Designing a minibinder against a Nocardiopsis ArsR family regulator

The target is a DNA-binding transcriptional ArsR family regulator from Nocardiopsis.

Target sequence: MLTSEQRLSAIQRLGRALSDPTRCRLLLALLEGPDYPAGLADRLELTRQNVSNHLACLRDCGLVRTQARGRQVSYELVDASLAHALEDLLGVVWGTTQPHEPSGPQSSEGQPAEPRK

Starting binder sequence: SEEEERELVRRAFEVVRERYALTPEDRELLEELERIFDEEGDVALMLGYLVVFLYLVYRARRERQ

All structures and binding outcomes here were computed, and none was measured.

Step 1. L29F + L50A was predicted to bind far worse than the starting design, which was kept. Binder Phe29 lay against the same target residues as the leucine had (Arg7, Leu8 and Ile11), so the ring gained no new partner. Position 50 only grazed target Leu89 before and after, while Leu89 exchanged contact with binder Leu47 for Leu54. These shifts did not explain so large a drop.

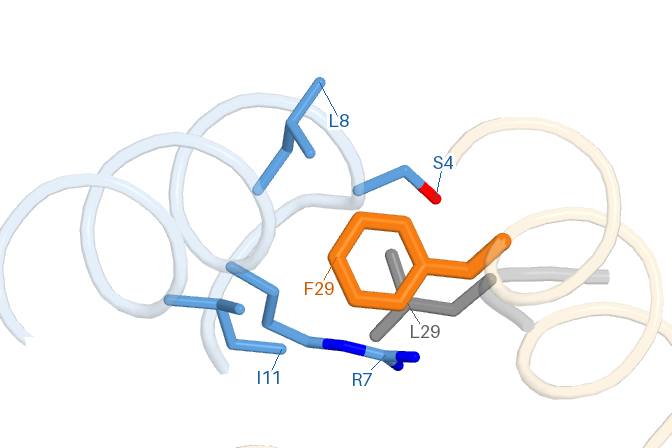
L29F beside target Ser4, Arg7, Leu8 and Ile11, with the old side chain gray, the new one orange and target residues blue, as in every close-up. In every panel, a dashed line is a polar contact in that particular model; the text goes by what most predictions agree on, which may be fewer bonds.

Step 2. With L50Q + L56M, predicted affinity fell, and the start remained the best design so far. In the binder's third helix, Gln50 pressed more closely on target Leu89 and Met56 reached target Arg7 as well as Ile11, but binder Leu47 lost Leu89. Placing a polar amide against a leucine may have cost more than the added contact returned.

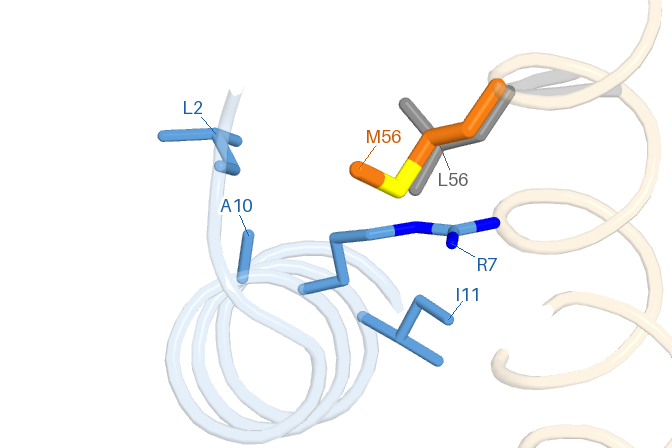
L56M near target Leu2, Arg7, Ala10 and Ile11.

Step 3. Y20N + L33K was expected to reduce affinity and was dropped. Tyr20, in a binder loop, had rested on and hydrogen-bonded to target Asp88, whereas asparagine made no lasting contact. In the second helix, Lys33 gave up the leucine's contact with target Ile11 and merely brushed Gln12. Binder Leu29 also lost target Arg7 and Ile11, suggesting a loosened hydrophobic patch.

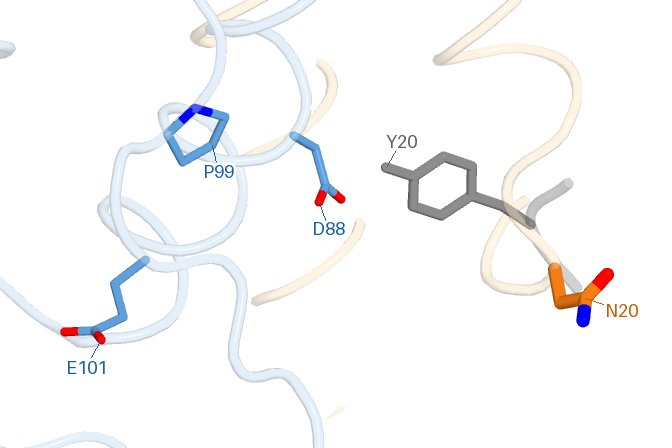
Y20N with target Asp88, Pro99 and Glu101.

Step 4. Y20L + L33M left predicted affinity about the same, so the start stood. Binder Leu20 lost the contact with target Asp88, just as asparagine had, but Met33 stayed on target Ile11. The Tyr20 hydrogen bond therefore looked dispensable here, and step 3 may have suffered more from putting a charge at position 33.

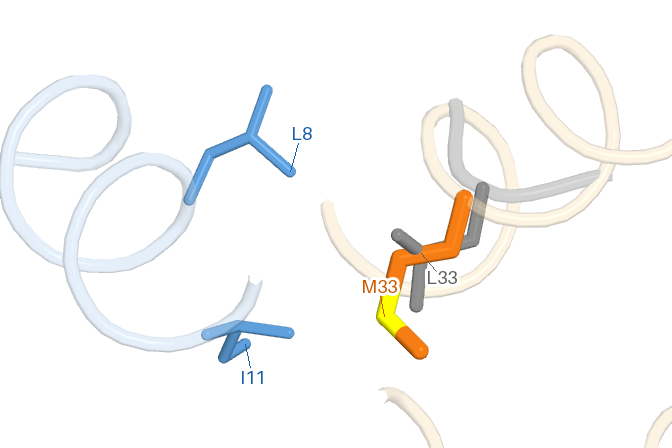
L33M next to target Leu8 and Ile11.

Step 5. A21N + Y49M was predicted to bind better and became the best design so far. Binder loop position 21 had no stable target contact in either form. Met49, in the third helix, kept target Ile11 and Gln12 but lost the tyrosine's contact with Gly15 and its hydrogen bond to Arg16. A flexible, nonpolar side chain may have fitted this surface more comfortably, though Asn21 could have helped the loop.

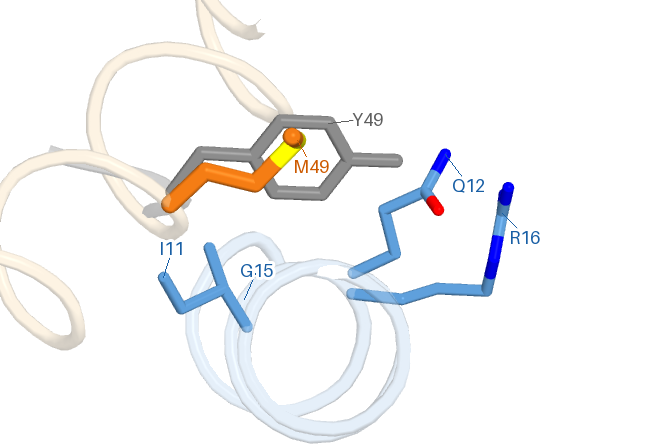
Y49M against target Ile11, Gln12, Gly15 and Arg16.

Step 6. M49H + L56I lowered predicted affinity and was not kept. Binder His49 touched target Gly15 again, along with Ile11 and Gln12, while Ile56 stayed on target Ile11. Binder Arg62 lost a salt bridge to target Asp79. The result was consistent with position 49 preferring methionine to a ring, but a beta-branched isoleucine in the helix could also have hurt.

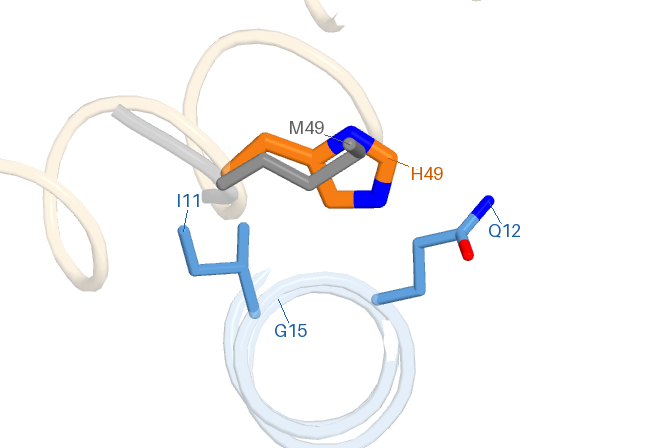
M49H alongside target Ile11, Gln12 and Gly15.

Step 7. After L54N + L56F + Y58D, predicted affinity was essentially unchanged, and the step 5 design stayed. Binder Asp58 hydrogen-bonded to target Ser81 but gave up the tyrosine's contacts with His84, Ala85 and Asp88. Target Asp88 instead took a hydrogen bond from binder Asn54 and a salt bridge from binder Arg19. Binder Phe56 spread over target Ala10, Ile11 and Leu14. Gains and losses may have cancelled.

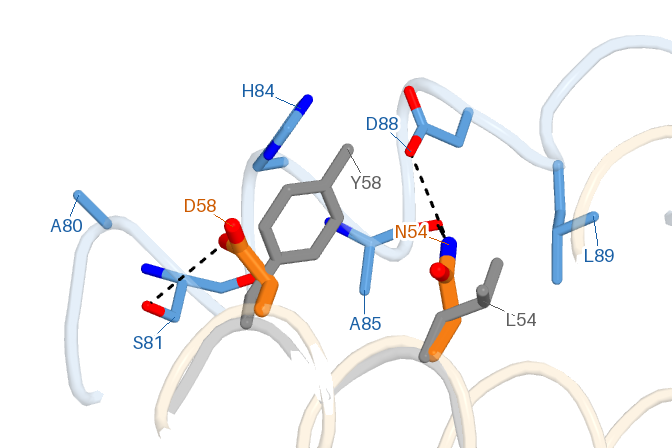
Y58D and L54N with target Ala80, Ser81, His84, Ala85, Asp88 and Leu89.

Step 8. A12T + Y55F was expected to enhance affinity, and both replacements were carried forward. Binder Tyr55 had contacted target Ser81 and Leu82, and phenylalanine added Leu63 and Val78. Removing the hydroxyl plausibly let the ring settle among these nonpolar side chains. Binder Arg59 also gained a backbone hydrogen bond with target Ser81. Thr12, in the first helix, only skimmed target Leu89 and Val92, and its share was unknown.

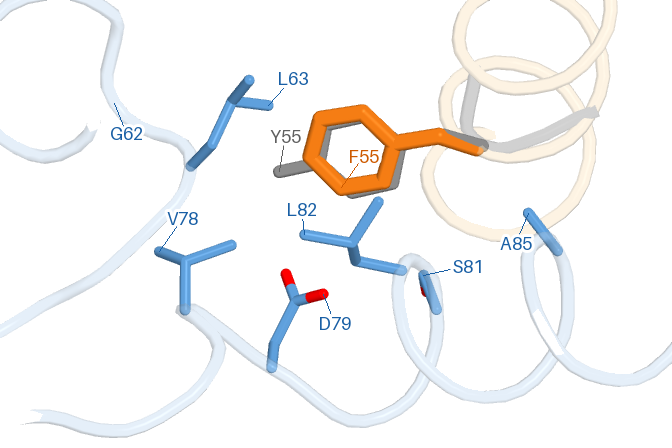
Y55F among target Gly62, Leu63, Val78, Asp79, Ser81, Leu82 and Ala85.

Step 9. A44T + G48F was predicted to bind worse than the step 8 design and was discarded. Binder Thr44, like alanine, hardly reached target Ser19. Where Gly48 had lightly touched target Gly15 and Leu18, phenylalanine covered both, plus Ser19 and Cys24. However, binder Val51 lost target Leu18, so the ring may have propped apart helices that glycine had allowed to sit close.

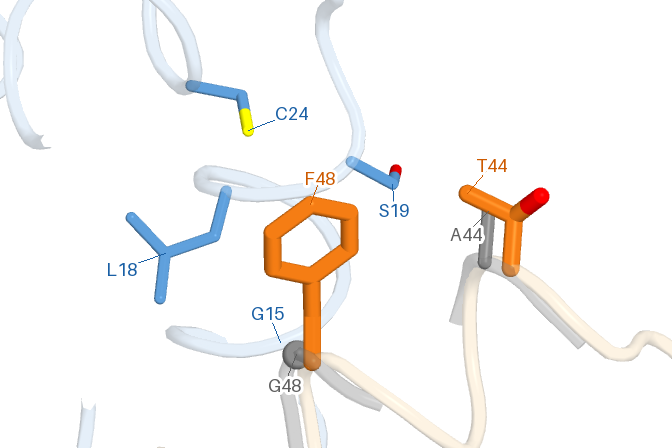
G48F and A44T facing target Gly15, Leu18, Ser19 and Cys24.

Step 10. D26E + L33M made no real difference to predicted affinity and was not adopted. Binder Asp26, in the second helix, had formed a salt bridge with target Arg7, which the longer glutamate did not maintain. Binder Met33 again replaced leucine on target Ile11. That salt bridge apparently contributed little, as is common for charge pairs competing with water.

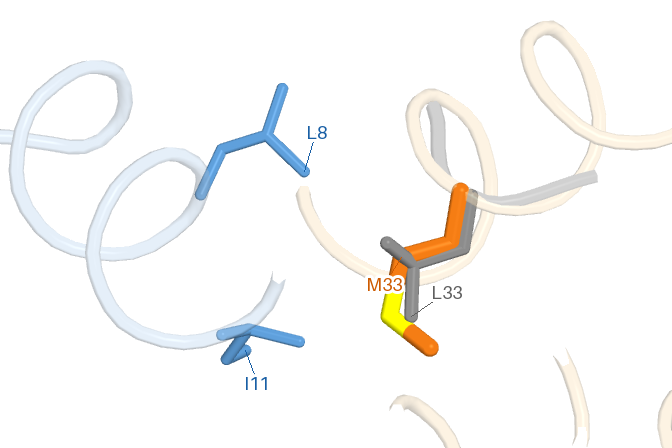
L33M beside target Leu8 and Ile11.

Step 11. Predicted affinity fell with L29N + I36A + L47F, leaving the step 8 design in place. Binder Asn29 hydrogen-bonded to target Ser4 and still touched Leu8, but no longer Arg7 or Ile11. Ala36 lost the isoleucine's faint contacts with target Leu8 and Gln12, and position 47 remained marginal to target Leu89. The new hydrogen bonds probably could not repay the lost nonpolar packing.

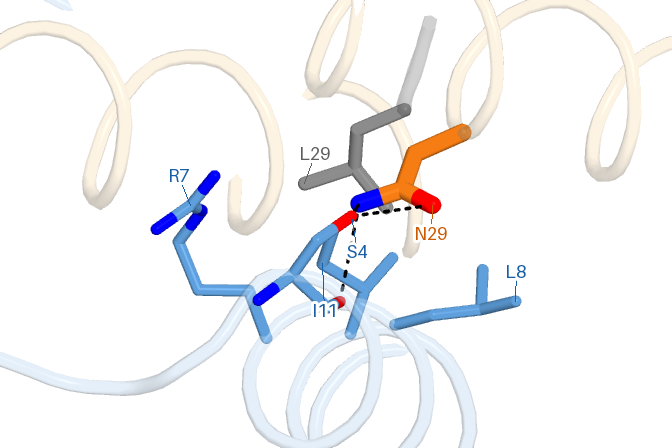
L29N with target Ser4, Arg7, Leu8 and Ile11.

Step 12. R11S + Y20H + L56F was expected to reduce affinity and was set aside. Binder Ser11 lost the arginine's slight touch on target Thr96. His20 kept the hydrogen bond to target Asp88 but no longer lay against it, and Phe56 again covered target Ala10, Ile11 and Leu14. No contact clearly explained the decline, though serine may have weakened the binder's first helix.

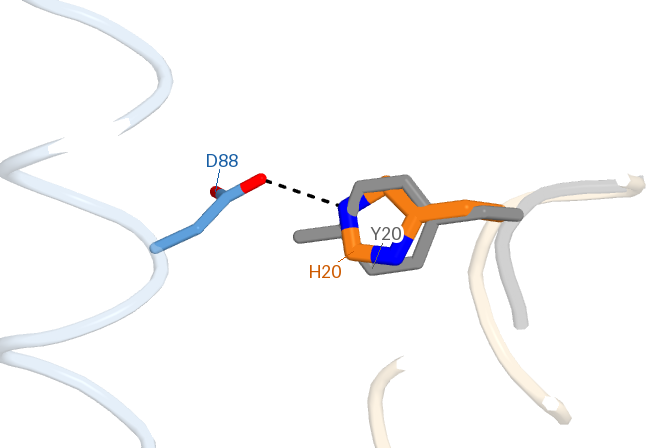
Y20H near target Asp88.

Step 13. R11K + F55V sent predicted affinity down sharply, so neither replacement was kept. Binder Lys11 lost only a glancing contact with target Thr96. Val55 held target Ser81 and Leu82 but fell short of Leu63 and Val78, and binder Arg59 lost its backbone hydrogen bond with Ser81. These were the contacts gained in step 8, suggesting that this site needed size as well as hydrophobicity.

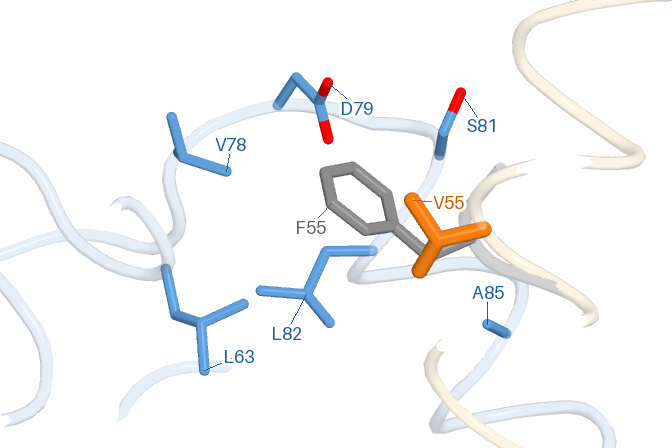
F55V with target Leu63, Val78, Asp79, Ser81, Leu82 and Ala85.

Step 14. With L8I + L54M + Y58R, predicted affinity rose, giving a new best design so far. Binder Arg58 stayed against target Ser81 and His84, left Ala85, and replaced the tyrosine's hydrogen bond to Asp88 with a salt bridge. Binder Ile8 added target Thr96 to Val93, while Met54 kept target Ala85 but lost Leu89. Charge pairing was a plausible contributor, though the three replacements were not separated.

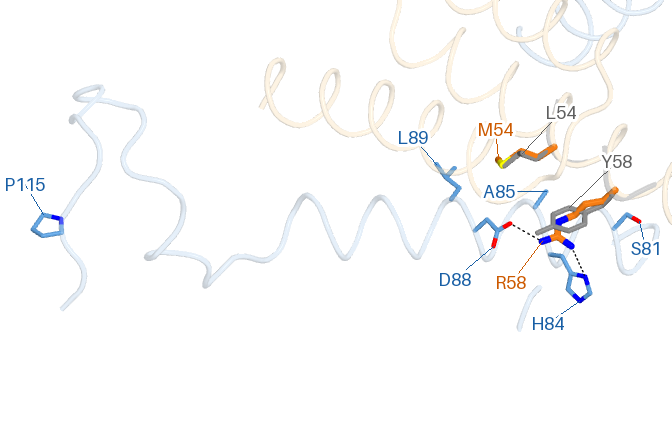
Y58R and L54M with target Ser81, His84, Ala85, Asp88, Leu89 and Pro115.

Step 15. A44F + R62S was predicted to bind worse, and the step 14 design was retained. Binder Phe44 extended the alanine's contact with target Ser19 to Asp20, Pro21 and Cys24. Position 62 went from brushing target Ala80 and Ser81 to brushing only Ser81. The ring may have suited this partly polar edge poorly, or the positive charge near target Asp79 may have been missed.

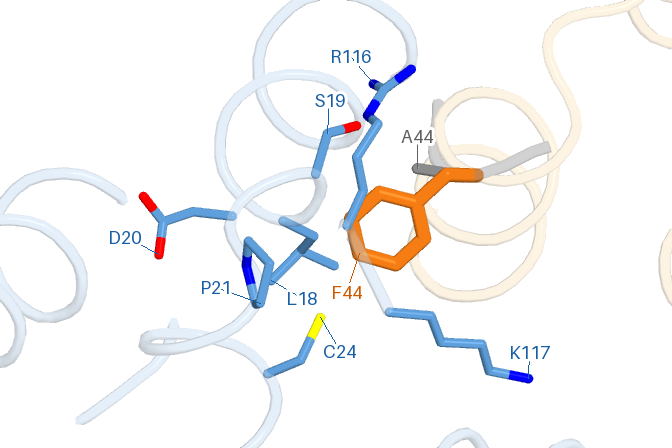
A44F with target Leu18, Ser19, Asp20, Pro21, Cys24, Arg116 and Lys117.

Step 16. T12A + R58Y, restoring two starting residues, was expected to reduce affinity greatly and was rejected. Binder position 12 stayed barely in reach of target Leu89 and Val92. Tyr58 regained target Ala85, but the salt bridge to Asp88 reverted to a hydrogen bond. This supported a role for Arg58 in this design, without ruling out one for Thr12.

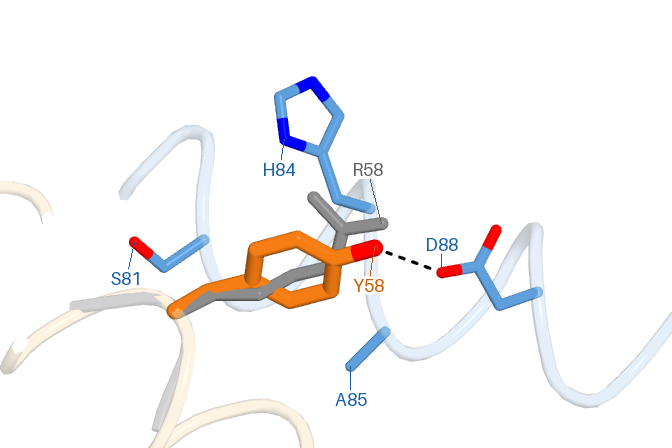
R58Y beside target Ser81, His84, Ala85 and Asp88.

Step 17. Y20F + M49I + R58P was predicted to bind far worse and was abandoned. The complex could not be modelled reliably, so the new contacts were unknown. Previously, binder Tyr20 and Arg58 had engaged target Asp88, and Met49 had covered target Ile11 and Gln12. Proline was the likeliest cause, since it removes the charge and tends to break a helix.

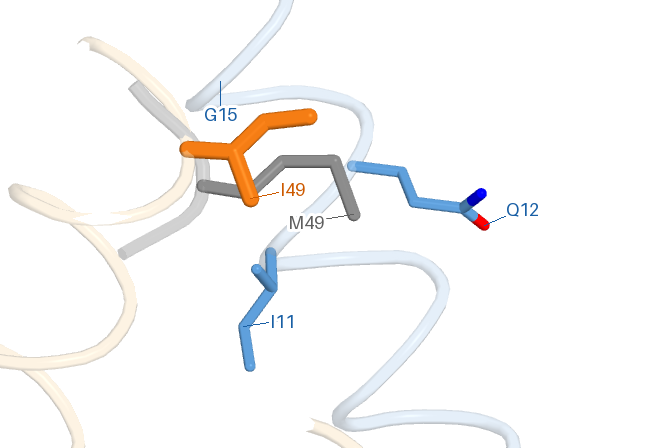
M49I with target Ile11, Gln12 and Gly15.

Step 18. E4I + L56K raised predicted affinity and took over as the best design so far. Binder position 4 only grazed target Thr96 and Thr97 in either form, and position 56 traded a faint contact with target Ile11 for one with Leu14. Binder Val15 and Leu33 lost their close contacts with target Val92 and Ile11, respectively. The contacts did not account for the gain.

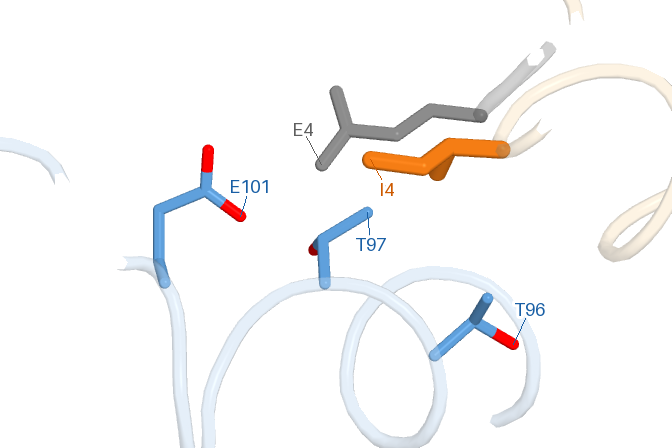
E4I near target Thr96, Thr97 and Glu101.

Step 19. L33M + F55K was expected to reduce affinity and was not carried forward. Binder Met33 sat more firmly on target Ile11 than the leucine had. Lys55 formed a salt bridge with target Asp79 and kept Ser81 and Leu82, but lost Leu63 and Val78. Since L33M had appeared in two neutral steps, losing the ring was the likelier cause.

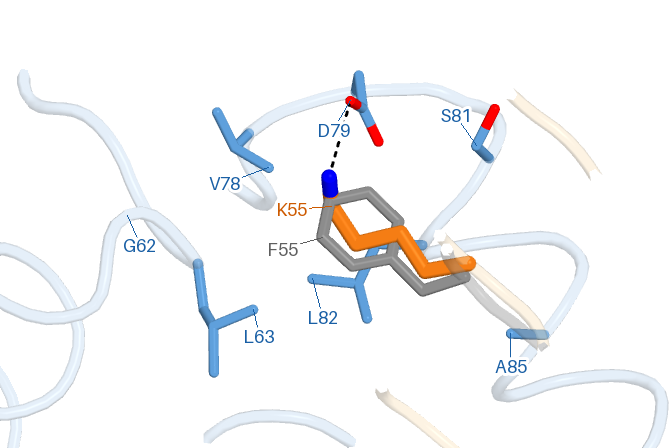
F55K among target Gly62, Leu63, Val78, Asp79, Ser81, Leu82 and Ala85.

The best design overall came from step 18 and carried E4I + L8I + A12T + A21N + Y49M + L54M + Y55F + L56K + Y58R. It was predicted to bind far better than the start, with a confidently modelled interface.

Final binder sequence: SEEIEREIVRRTFEVVRERYNLTPEDRELLEELERIFDEEGDVALMLGMLVVFMFKVRRARRERQ

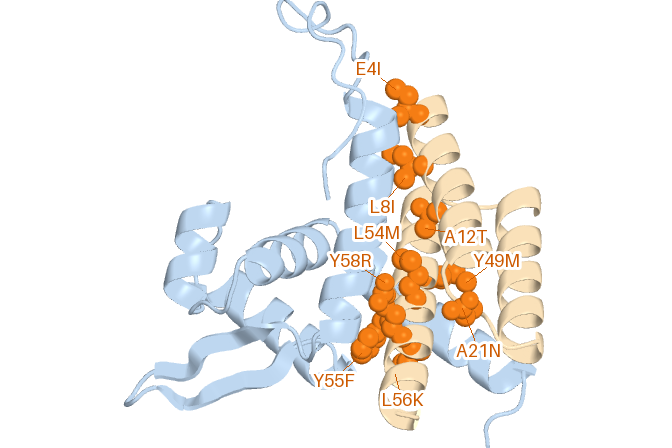
The whole final complex, with the target pale blue, the binder pale orange and side chains that differ from the start as orange spheres.

For this target, the predictions favored a nonpolar core centered on the binder's third helix, although replacements always came in groups, so individual preferences were inferred. The clearest was phenylalanine at binder position 55, against target Leu63, Val78, Ser81 and Leu82. Binder Leu29, Met49, Val52 and Phe53 covered target Ile11, with leucine or methionine acceptable nearby at 33. Binder Val51, never varied, met target Leu18 and Leu86, while Ile8 rested on target Val93 and Thr96.

Beside that core, the predictions favored arginine at binder position 58, paired with target Asp88. The other salt bridges, from binder Arg19 to Asp88 and Arg59 to Asp79, went untested, while binder Asp26 and Tyr20 looked replaceable in some combinations. The models argued against small or charged residues at binder position 55, asparagine or phenylalanine at 29, lysine at 33, rings at 44, 48 or 49, and proline in the third helix. Reaching more target residues was not enough by itself to raise predicted affinity.